# Changing an antibody Fv against a TNase-like protein

The target is a TNase-like domain-containing protein from Alphaproteobacteria.

Target sequence: MGRGTCVIDGDTIIVEREHIRIANIDAPEIGHPKCDAERRLGLVAKRRLAALMASGEIEISRGDPVNGRKKDRYGRTLATIYVDGIDVGETLVGEELARPWRGRREPWCN

Starting Fv, with heavy (H:) and light (L:) chains each numbered sequentially: VH: QVQLVQSGAEVKKPGASVKVSCKAFGYNFTFHSMHWVRQAPGQGLEWVGWISPKSGKTNYAQKFQGRVTMTRDTSISTAYMELSRLRSDDTAVYYCARAGKKPLVFGIWGQGTMVTVSS VL: DIQMTQSPSSVSASVGDRVTIACRASESINKLLNWYQQRPGKAPQLLIYAARRLQSGVPSRFSGSGSGTDFTLTINSLQPEDFATYYCQQYDGSTLTFGGGTKLEIK

This is the structural model for those sequences.
């Protein structure tokens, strides 16, 4: 992490030592995937998030926009991320690299 | 009508620098990052980097690190790309381009600026 | 960097023909691929984004397909204005890369 910003996976970044979870999405796991297909898609999602973060002006709007929560149960900051005014989470969902968050993790494997 | 209008053709000697401008019309200049792409004669397209007009933040392709500088003047809605220590293989048309609603999808291009580097 | 390889480098065809142009990525980019048309002396123009989605104003004779590493642009019933050079471009990585181009010439 040589730039003060680090992409961990398709829904998690670190900015200035702050762990940020993109609030309204769920991306495939890389570290503890349930199947190889999940890991592969998670790597694509991670790379895509990094490319989006590198493609324009970043704005981080902290707090879950649905319920106002500031942090998740793991202590990560809940936030919405924008690049040039475009919601990165919605972009990832539209590209089928993430799903809308529905309160729990849904399976990526059959 | 969203439009990008670039400065005119330039002829330079090796070792010199060139600064190409790109003036934006028909949209809020600070809301969209400006990308630069070049094309050598008879060759394909090569991404150079981008600048945020809002903050001045830049991101350059590794090939151009140390030789390219992108700047902007928000008062005249103009982005600039300066390339230094020019070589003959820097001869190319240089385009500015802007994404629309989809990041990194370039729907809006300037007309191009021919830069010729010759002895 | 993700390398993009287009084939063929050129193709000759007649008005009314169907032409298929291929683009291969050096690693999976899912569907994160654009196609551009460039007429001589002009800037590139976006035809297709997300591998398959037609840009507004682009005729329906253009179509894109593919996911992962292998992508195809198809032009059905070629028109005189379609004789141009076509480029694919990936947008999955932080460094954007283009294919080498496919020049479509009149037979």
């Amino acid at each position: 992490m040589g730039r003060g910003t680090c992409v961990i996976d398709g829904d998690t970044i670190i900015v200035e030592r702050e762990h940020i979870r993109i609030a309204n999405i769920d991306a495939p796991e890389i570290g503890h995937p349930k199947c190889d297909a999940e890991r592969r898609l998670g790597l694509v999602a991670k790379r895509r998030l990094a490319a989006l973060m590198a493609s324009g002006e970043i704005e981080i709007s902290r707090g879950d926009p649905v319920n106002g929560r500031k942090k998740d149960r793991y202590g990560r900051t809940l936030a919405t991320i924008y690049v040039d005014g475009i919601d990165v989470g919605e972009t990832l969902v539209g590209e089928e690299l993430a799903r809308p968050w529905r309160g729990r993790r849904e399976p990526w494997c059959n | 009508q969203v439009q990008l209008v670039q400065s005119g053709a330039e002829v330079k000697k090796p070792g010199a620098s060139v600064k190409v401008s790109c003036k934006a019309f028909g949209y809020n200049f600070t809301f969209h990052s400006m990308h630069w792409v070049r094309q050598a004669p008879g060759q394909g397209l090569e991404w150079v980097g981008w600048i945020s007009p809002k903050s001045g933040k830049t991101n350059y392709a590794q090939k151009f690190q140390g030789r390219v500088t992108m700047t902007r003047d928000t008062s005249i809605s103009t982005a600039y790309m300066e390339l230094s220590r020019l070589r003959s293989d820097d001869t190319a048309v240089y385009y500015c381009a802007r994404a629309g609603k989809k990041p990194l999808v370039f729907g809006i291009w300037g007309q191009g600026t021919m830069v010729t580097v010759s002895s | 960097d993700i390398q993009m390889t287009q084939s063929p480098s050129s193709v000759s065809a007649s008005v009314g023909d169907r032409v298929t142009i291929a683009c291969r990525a050096s690693e999976s980019i899912n569907k994160l691929l654009n196609w551009y048309q460039q007429r001589p002396g002009k800037a590139p123009q976006l035809l297709i984004y997300a591998a398959r989605r037609l840009q507004s104003g682009v005729p329906s004779r253009f179509s894109g397909s593919g996911s992962g590493t292998d992508f195809t642009l198809t032009i059905n019933s070629l028109q005189p204005e379609d004789f141009a050079t076509y480029y694919c471009q990936q947008y999955d990585g932080s460094t954007l890369t283009f294919g080498g181009g496919t020049k479509l010439e009149i037979k």

Every structure and binding outcome here is computed, and none comes from a measurement.

## 1. H:P103S

Problem: H:P103 in CDR-H3 rests against target L52 and I86 (unprefixed residues belong to the target). What does H:P103S do to predicted affinity?

Solution: It reduces it sharply, so the starting design remains the current lead. The mutant has no reliable modelled pose. Serine probably lacks both the nonpolar surface and the loop rigidity that proline supplies.

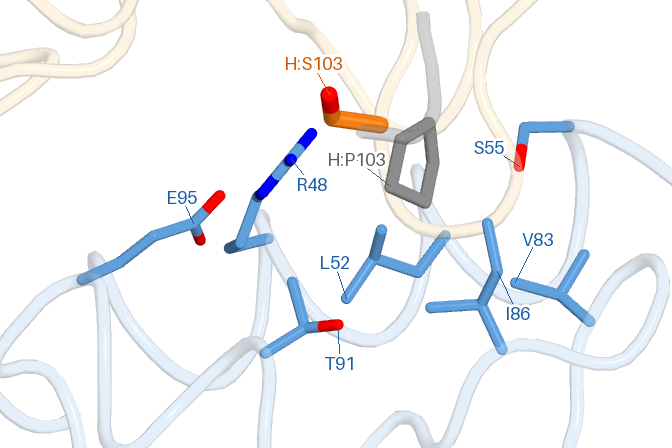
H:P103S overlaid on the earlier pose, with the old side chain gray, the new one orange and target residues, including L52 and I86, blue. Each close-up shows one of several predicted models, with close polar atoms joined by dashes; some don't hold up in repeat predictions, and the text doesn't count them.

## 2. H:K102T

Problem: H:K102 in CDR-H3 only grazes I86. After H:K102T, does predicted binding go down?

Solution: No, it goes up, and this mutant becomes the current lead. Threonine lightly brushes R48, T91 and E95, while the neighbouring H:P103 backbone gains a hydrogen bond to R48. A short, neutral side chain may help the loop settle beside that arginine.

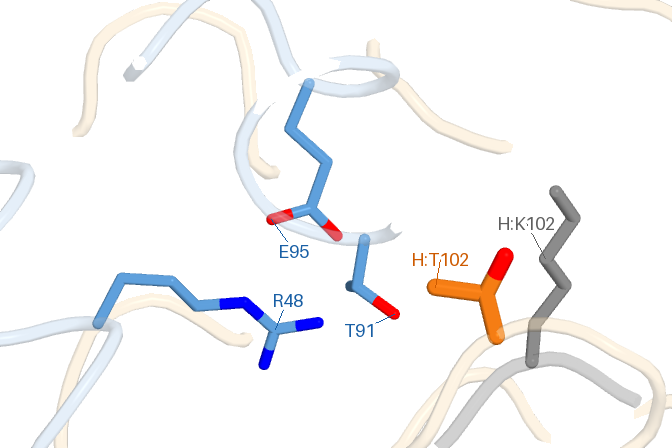
H:K102T with target R48, T91 and E95.

## 3. H:S52N

Problem: H:S52 in CDR-H2 lies against E57 and hydrogen-bonds to it. Comment on whether H:S52N favours or disfavours predicted binding.

Solution: It strongly disfavours it, and serine stays. No dependable pose emerges. Asparagine can also donate hydrogen bonds, but its longer amide may not fit where the small hydroxyl meets the carboxylate.

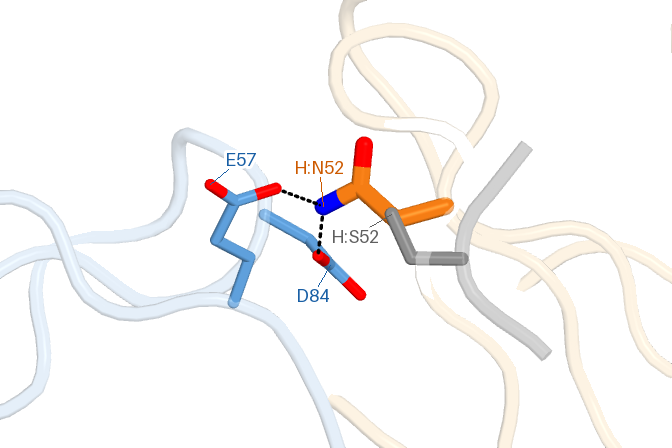
H:S52N with target E57 and D84.

## 4. H:W50S

Problem: H:W50 in CDR-H2 covers A54, S55 and G56 and hydrogen-bonds to the A54 backbone. Would leaving H:W50S off the panel mean missing a better binder?

Solution: No, predicted binding declines steeply, and the change is dropped. The mutant's placement is uncertain. Serine presumably can neither cover this helix end nor reach the backbone as the indole does.

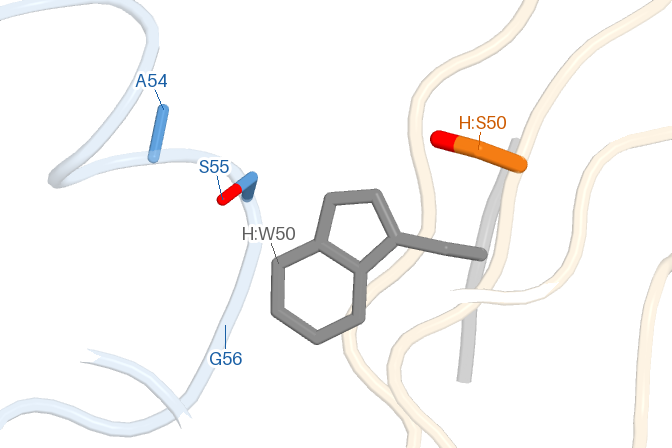
H:W50S with target A54, S55 and G56.

## 5. H:S33G

Problem: H:S33 in CDR-H1 hydrogen-bonds to D84 through both backbone and side chain. Which direction does predicted binding move with H:S33G?

Solution: Downward, so the current lead stands. There is no trustworthy pose to inspect, but glycine removes the hydroxyl and may loosen the backbone that makes the other bond.

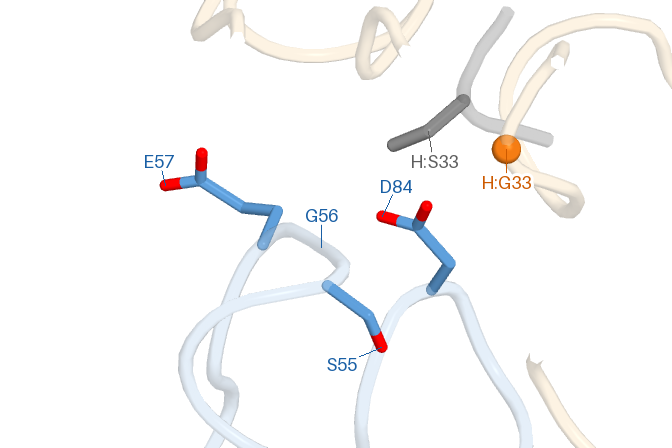
H:S33G with target S55, E57 and D84.

## 6. H:L104W

Problem: H:L104 in CDR-H3 nestles against A51 and S55. What is the predicted effect of H:L104W on binding?

Solution: Negative. Leucine is kept, and the mutant cannot be placed with any certainty. A broad, rigid ring probably fits these small helix residues less well than leucine's branched tip.

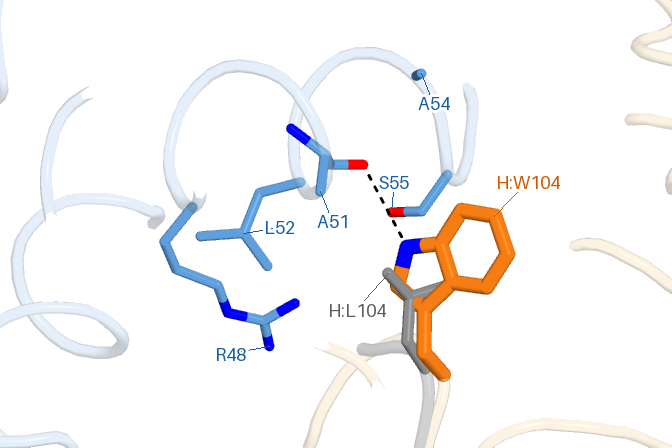
H:L104W with target R48, A51 and S55.

## 7. L:N30Y

Problem: L:N30 in CDR-L1 contacts L97. What does L:N30Y do to predicted affinity?

Solution: It raises it, making this mutant the current lead. Tyrosine lies against L41, V44 and L97 and hydrogen-bonds to the backbones of E95 and E96, although the salt bridge from L:E27 to R47 is lost. Covering the hydrophobic patch with a ring likely outweighs that loss.

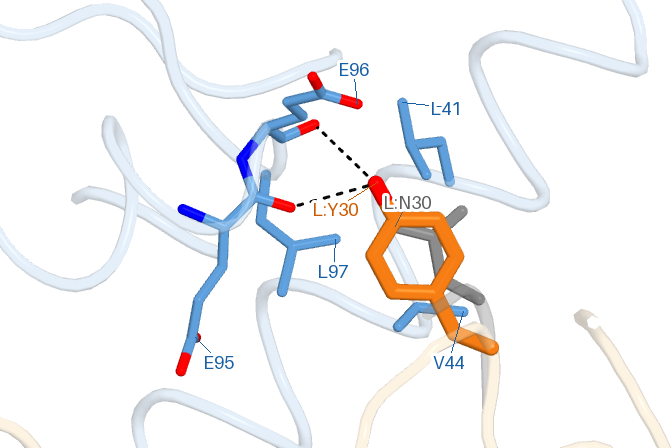
L:N30Y with target L41, V44, E95, E96 and L97.

## 8. H:S33L

Problem: H:S33 still holds D84 through its hydroxyl and backbone. After H:S33L, does predicted binding go down?

Solution: Yes, a long way, and the change is discarded. The modelled complex is too uncertain to read. Leucine has no hydroxyl and probably crowds the charged D84 with nonpolar bulk.

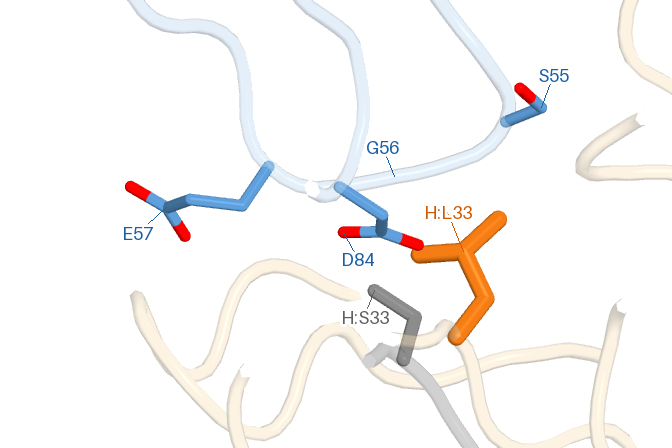
H:S33L overlaid on the earlier pose, with target S55, E57 and D84.

## 9. L:Y30F

Problem: L:Y30 contacts L41, V44 and L97 and hydrogen-bonds to the E95 and E96 backbones. Comment on whether L:Y30F favours or disfavours predicted binding.

Solution: It favours it, and phenylalanine enters the current lead. The hydrogen bonds go, and the ring now meets L41, E96 and L97. Elsewhere, L:E27 regains its salt bridge with R47 and L:L32 reaches L97. This suggests that the ring is what matters, and that satisfying the hydroxyl constrains the loop.

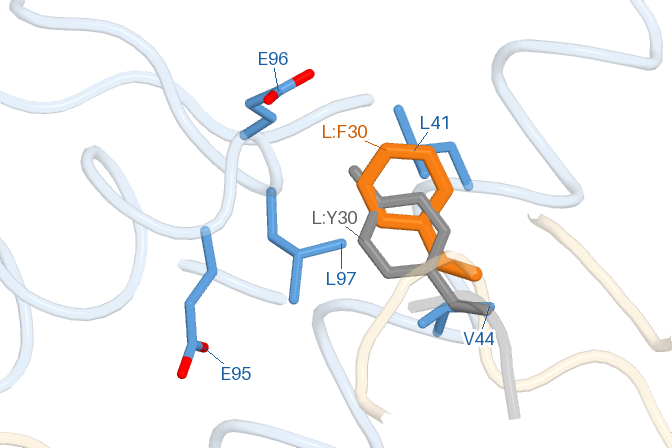
L:Y30F with target L41, E96 and L97.

## 10. H:S33V

Problem: H:S33 hydrogen-bonds to D84, and valine is nearer to serine in size than leucine is. Would omitting H:S33V mean missing a better binder?

Solution: No, predicted binding falls greatly, so serine remains. Valine only skims S55 and D84, without the hydrogen bonds. H:P103 also loses contact with V83, and H:L104 with A51. A branched, nonpolar group here seems to disturb the seating of CDR-H3 as well.

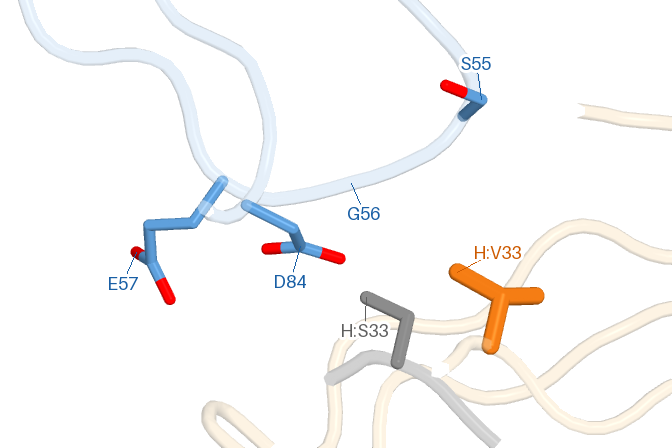
H:S33V with target S55 and D84.

## 11. H:T102D

Problem: H:T102 makes only glancing contact with R48 and E95. Which direction does predicted binding move with H:T102D?

Solution: Steeply downward, and threonine is retained. No reliable pose is found, and threonine's faint contacts do not explain so large a drop. Repulsion from E95 or an altered loop shape could be responsible.

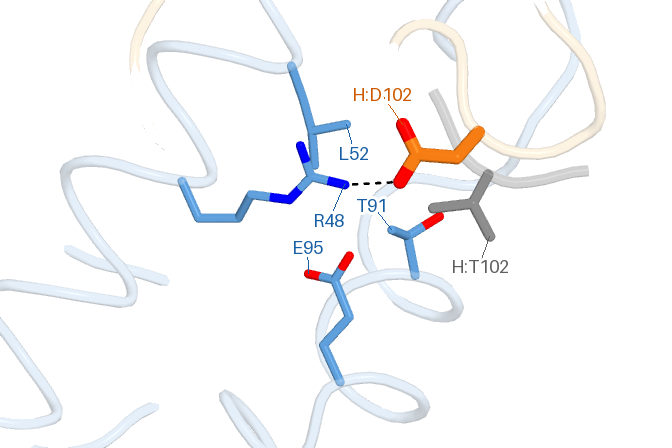
H:T102D with target R48, T91 and E95.

## 12. H:L104F

Problem: H:L104 sits against A51 and S55. What is the predicted effect of H:L104F on binding?

Solution: Negative, and strongly so, which leaves the current lead unchanged. Phenylalanine merely brushes R48. H:S33 loses its hydrogen bonds to D84, and H:W50 its bond to A54, while H:S52 gains a bond to D84 and H:S55 leans on E57. An aromatic ring appears to suit this spot poorly, shifting the heavy chain off its usual contacts.

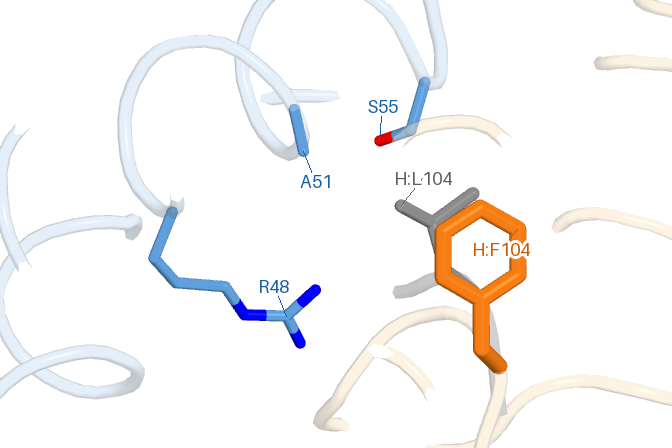
H:L104F with target R48, A51 and S55.

## 13. L:K31G

Problem: L:K31 in CDR-L1 forms a salt bridge with E96. What does L:K31G do to predicted affinity?

Solution: It reduces it greatly, so lysine stays. Glycine makes no lasting contact with the target. The missing charge pair is the likely cause, perhaps along with a floppier loop.

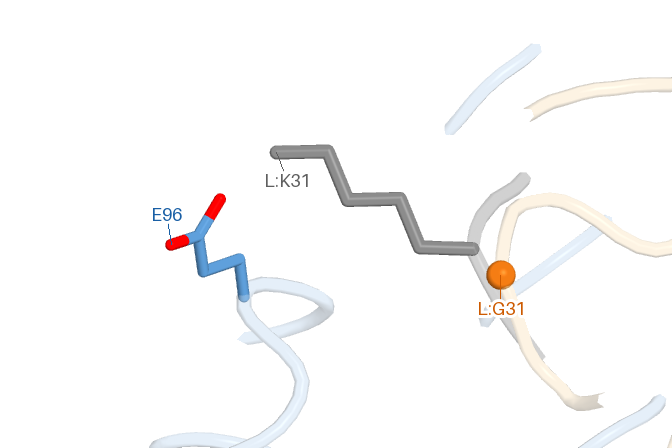
L:K31G with target E96.

## 14. L:D92L

Problem: L:D92 in CDR-L3 lies against R47, forms a salt bridge with it and hydrogen-bonds to the R48 backbone. After L:D92L, does predicted binding go down?

Solution: No, it goes up, and the mutant becomes the current lead. Leucine gives up those polar bonds but fits against V44, R47 and R48. The L:S28 backbone also loses its hydrogen bond to R47. Burying valine and the arginines' nonpolar stems is plausibly worth more than bonds that compete with water.

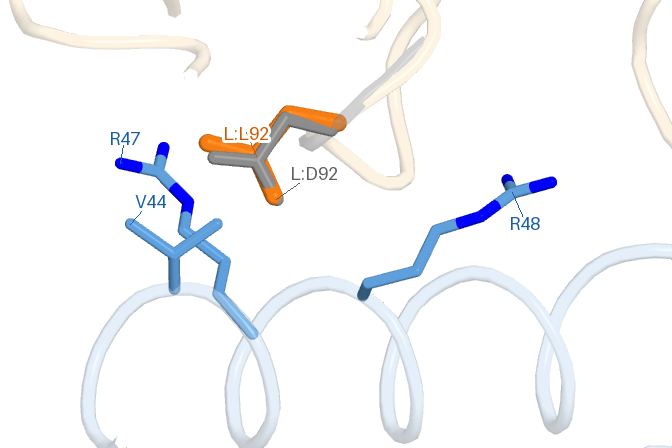
L:D92L with target V44, R47 and R48.

## 15. L:Y91Q

Problem: L:Y91 in CDR-L3 rests on R48 and hydrogen-bonds to it through its own backbone. Comment on whether L:Y91Q favours or disfavours predicted binding.

Solution: It disfavours it, and tyrosine is kept. Glutamine preserves both interactions and adds a hydrogen bond to E95, so the contacts alone do not explain the decline. An aromatic face may simply partner arginine better than a flexible amide.

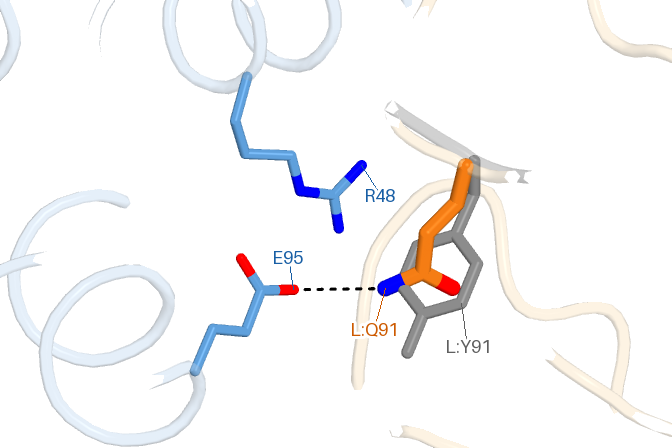
L:Y91Q with target R48 and E95.

## What this target wants

The best design overall is mutant 14. It differs from the start by H:K102T/L:N30F/L:D92L and is predicted to bind far better, with a well-defined modelled interface.

Final sequence: VH: QVQLVQSGAEVKKPGASVKVSCKAFGYNFTFHSMHWVRQAPGQGLEWVGWISPKSGKTNYAQKFQGRVTMTRDTSISTAYMELSRLRSDDTAVYYCARAGKTPLVFGIWGQGTMVTVSS VL: DIQMTQSPSSVSASVGDRVTIACRASESIFKLLNWYQQRPGKAPQLLIYAARRLQSGVPSRFSGSGSGTDFTLTINSLQPEDFATYYCQQYLGSTLTFGGGTKLEIK

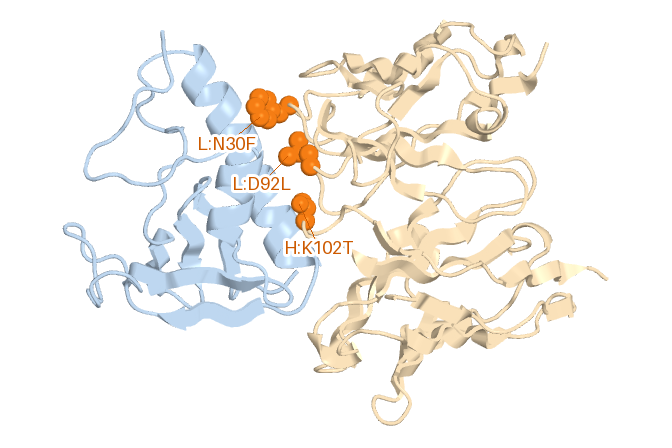
The whole final complex, with the target pale blue, the binder pale orange and the side chains of H:K102T/L:N30F/L:D92L as orange spheres.

On the heavy chain, the predictions favour small hydroxyls at H:S33 and H:S52, facing the acidic loop residues D84 and E57. They also favour the indole of H:W50 over the helix end at A54, and compact nonpolar side chains at H:P103 and H:L104, against L52, V83, I86 and S55. Neutral H:T102 does better than either charged residue tried there.

On the light chain, they favour hydrophobic cover, with L:F30 on L41 and L97 and with L:L92 along V44, R47 and R48. The ring of L:Y91 is preferred beside R48, as is the positive charge of L:K31 opposite E96.

The changes to avoid, by these predictions, are glycine or nonpolar residues in place of H:S33, an amide for H:S52, aromatic rings for H:L104, aspartate for H:T102, and shrinking H:W50, H:P103 or L:K31. Extra polar bonds are no guarantee of better predicted binding: around the target's hydrophobic patch, well-fitted nonpolar side chains come out ahead.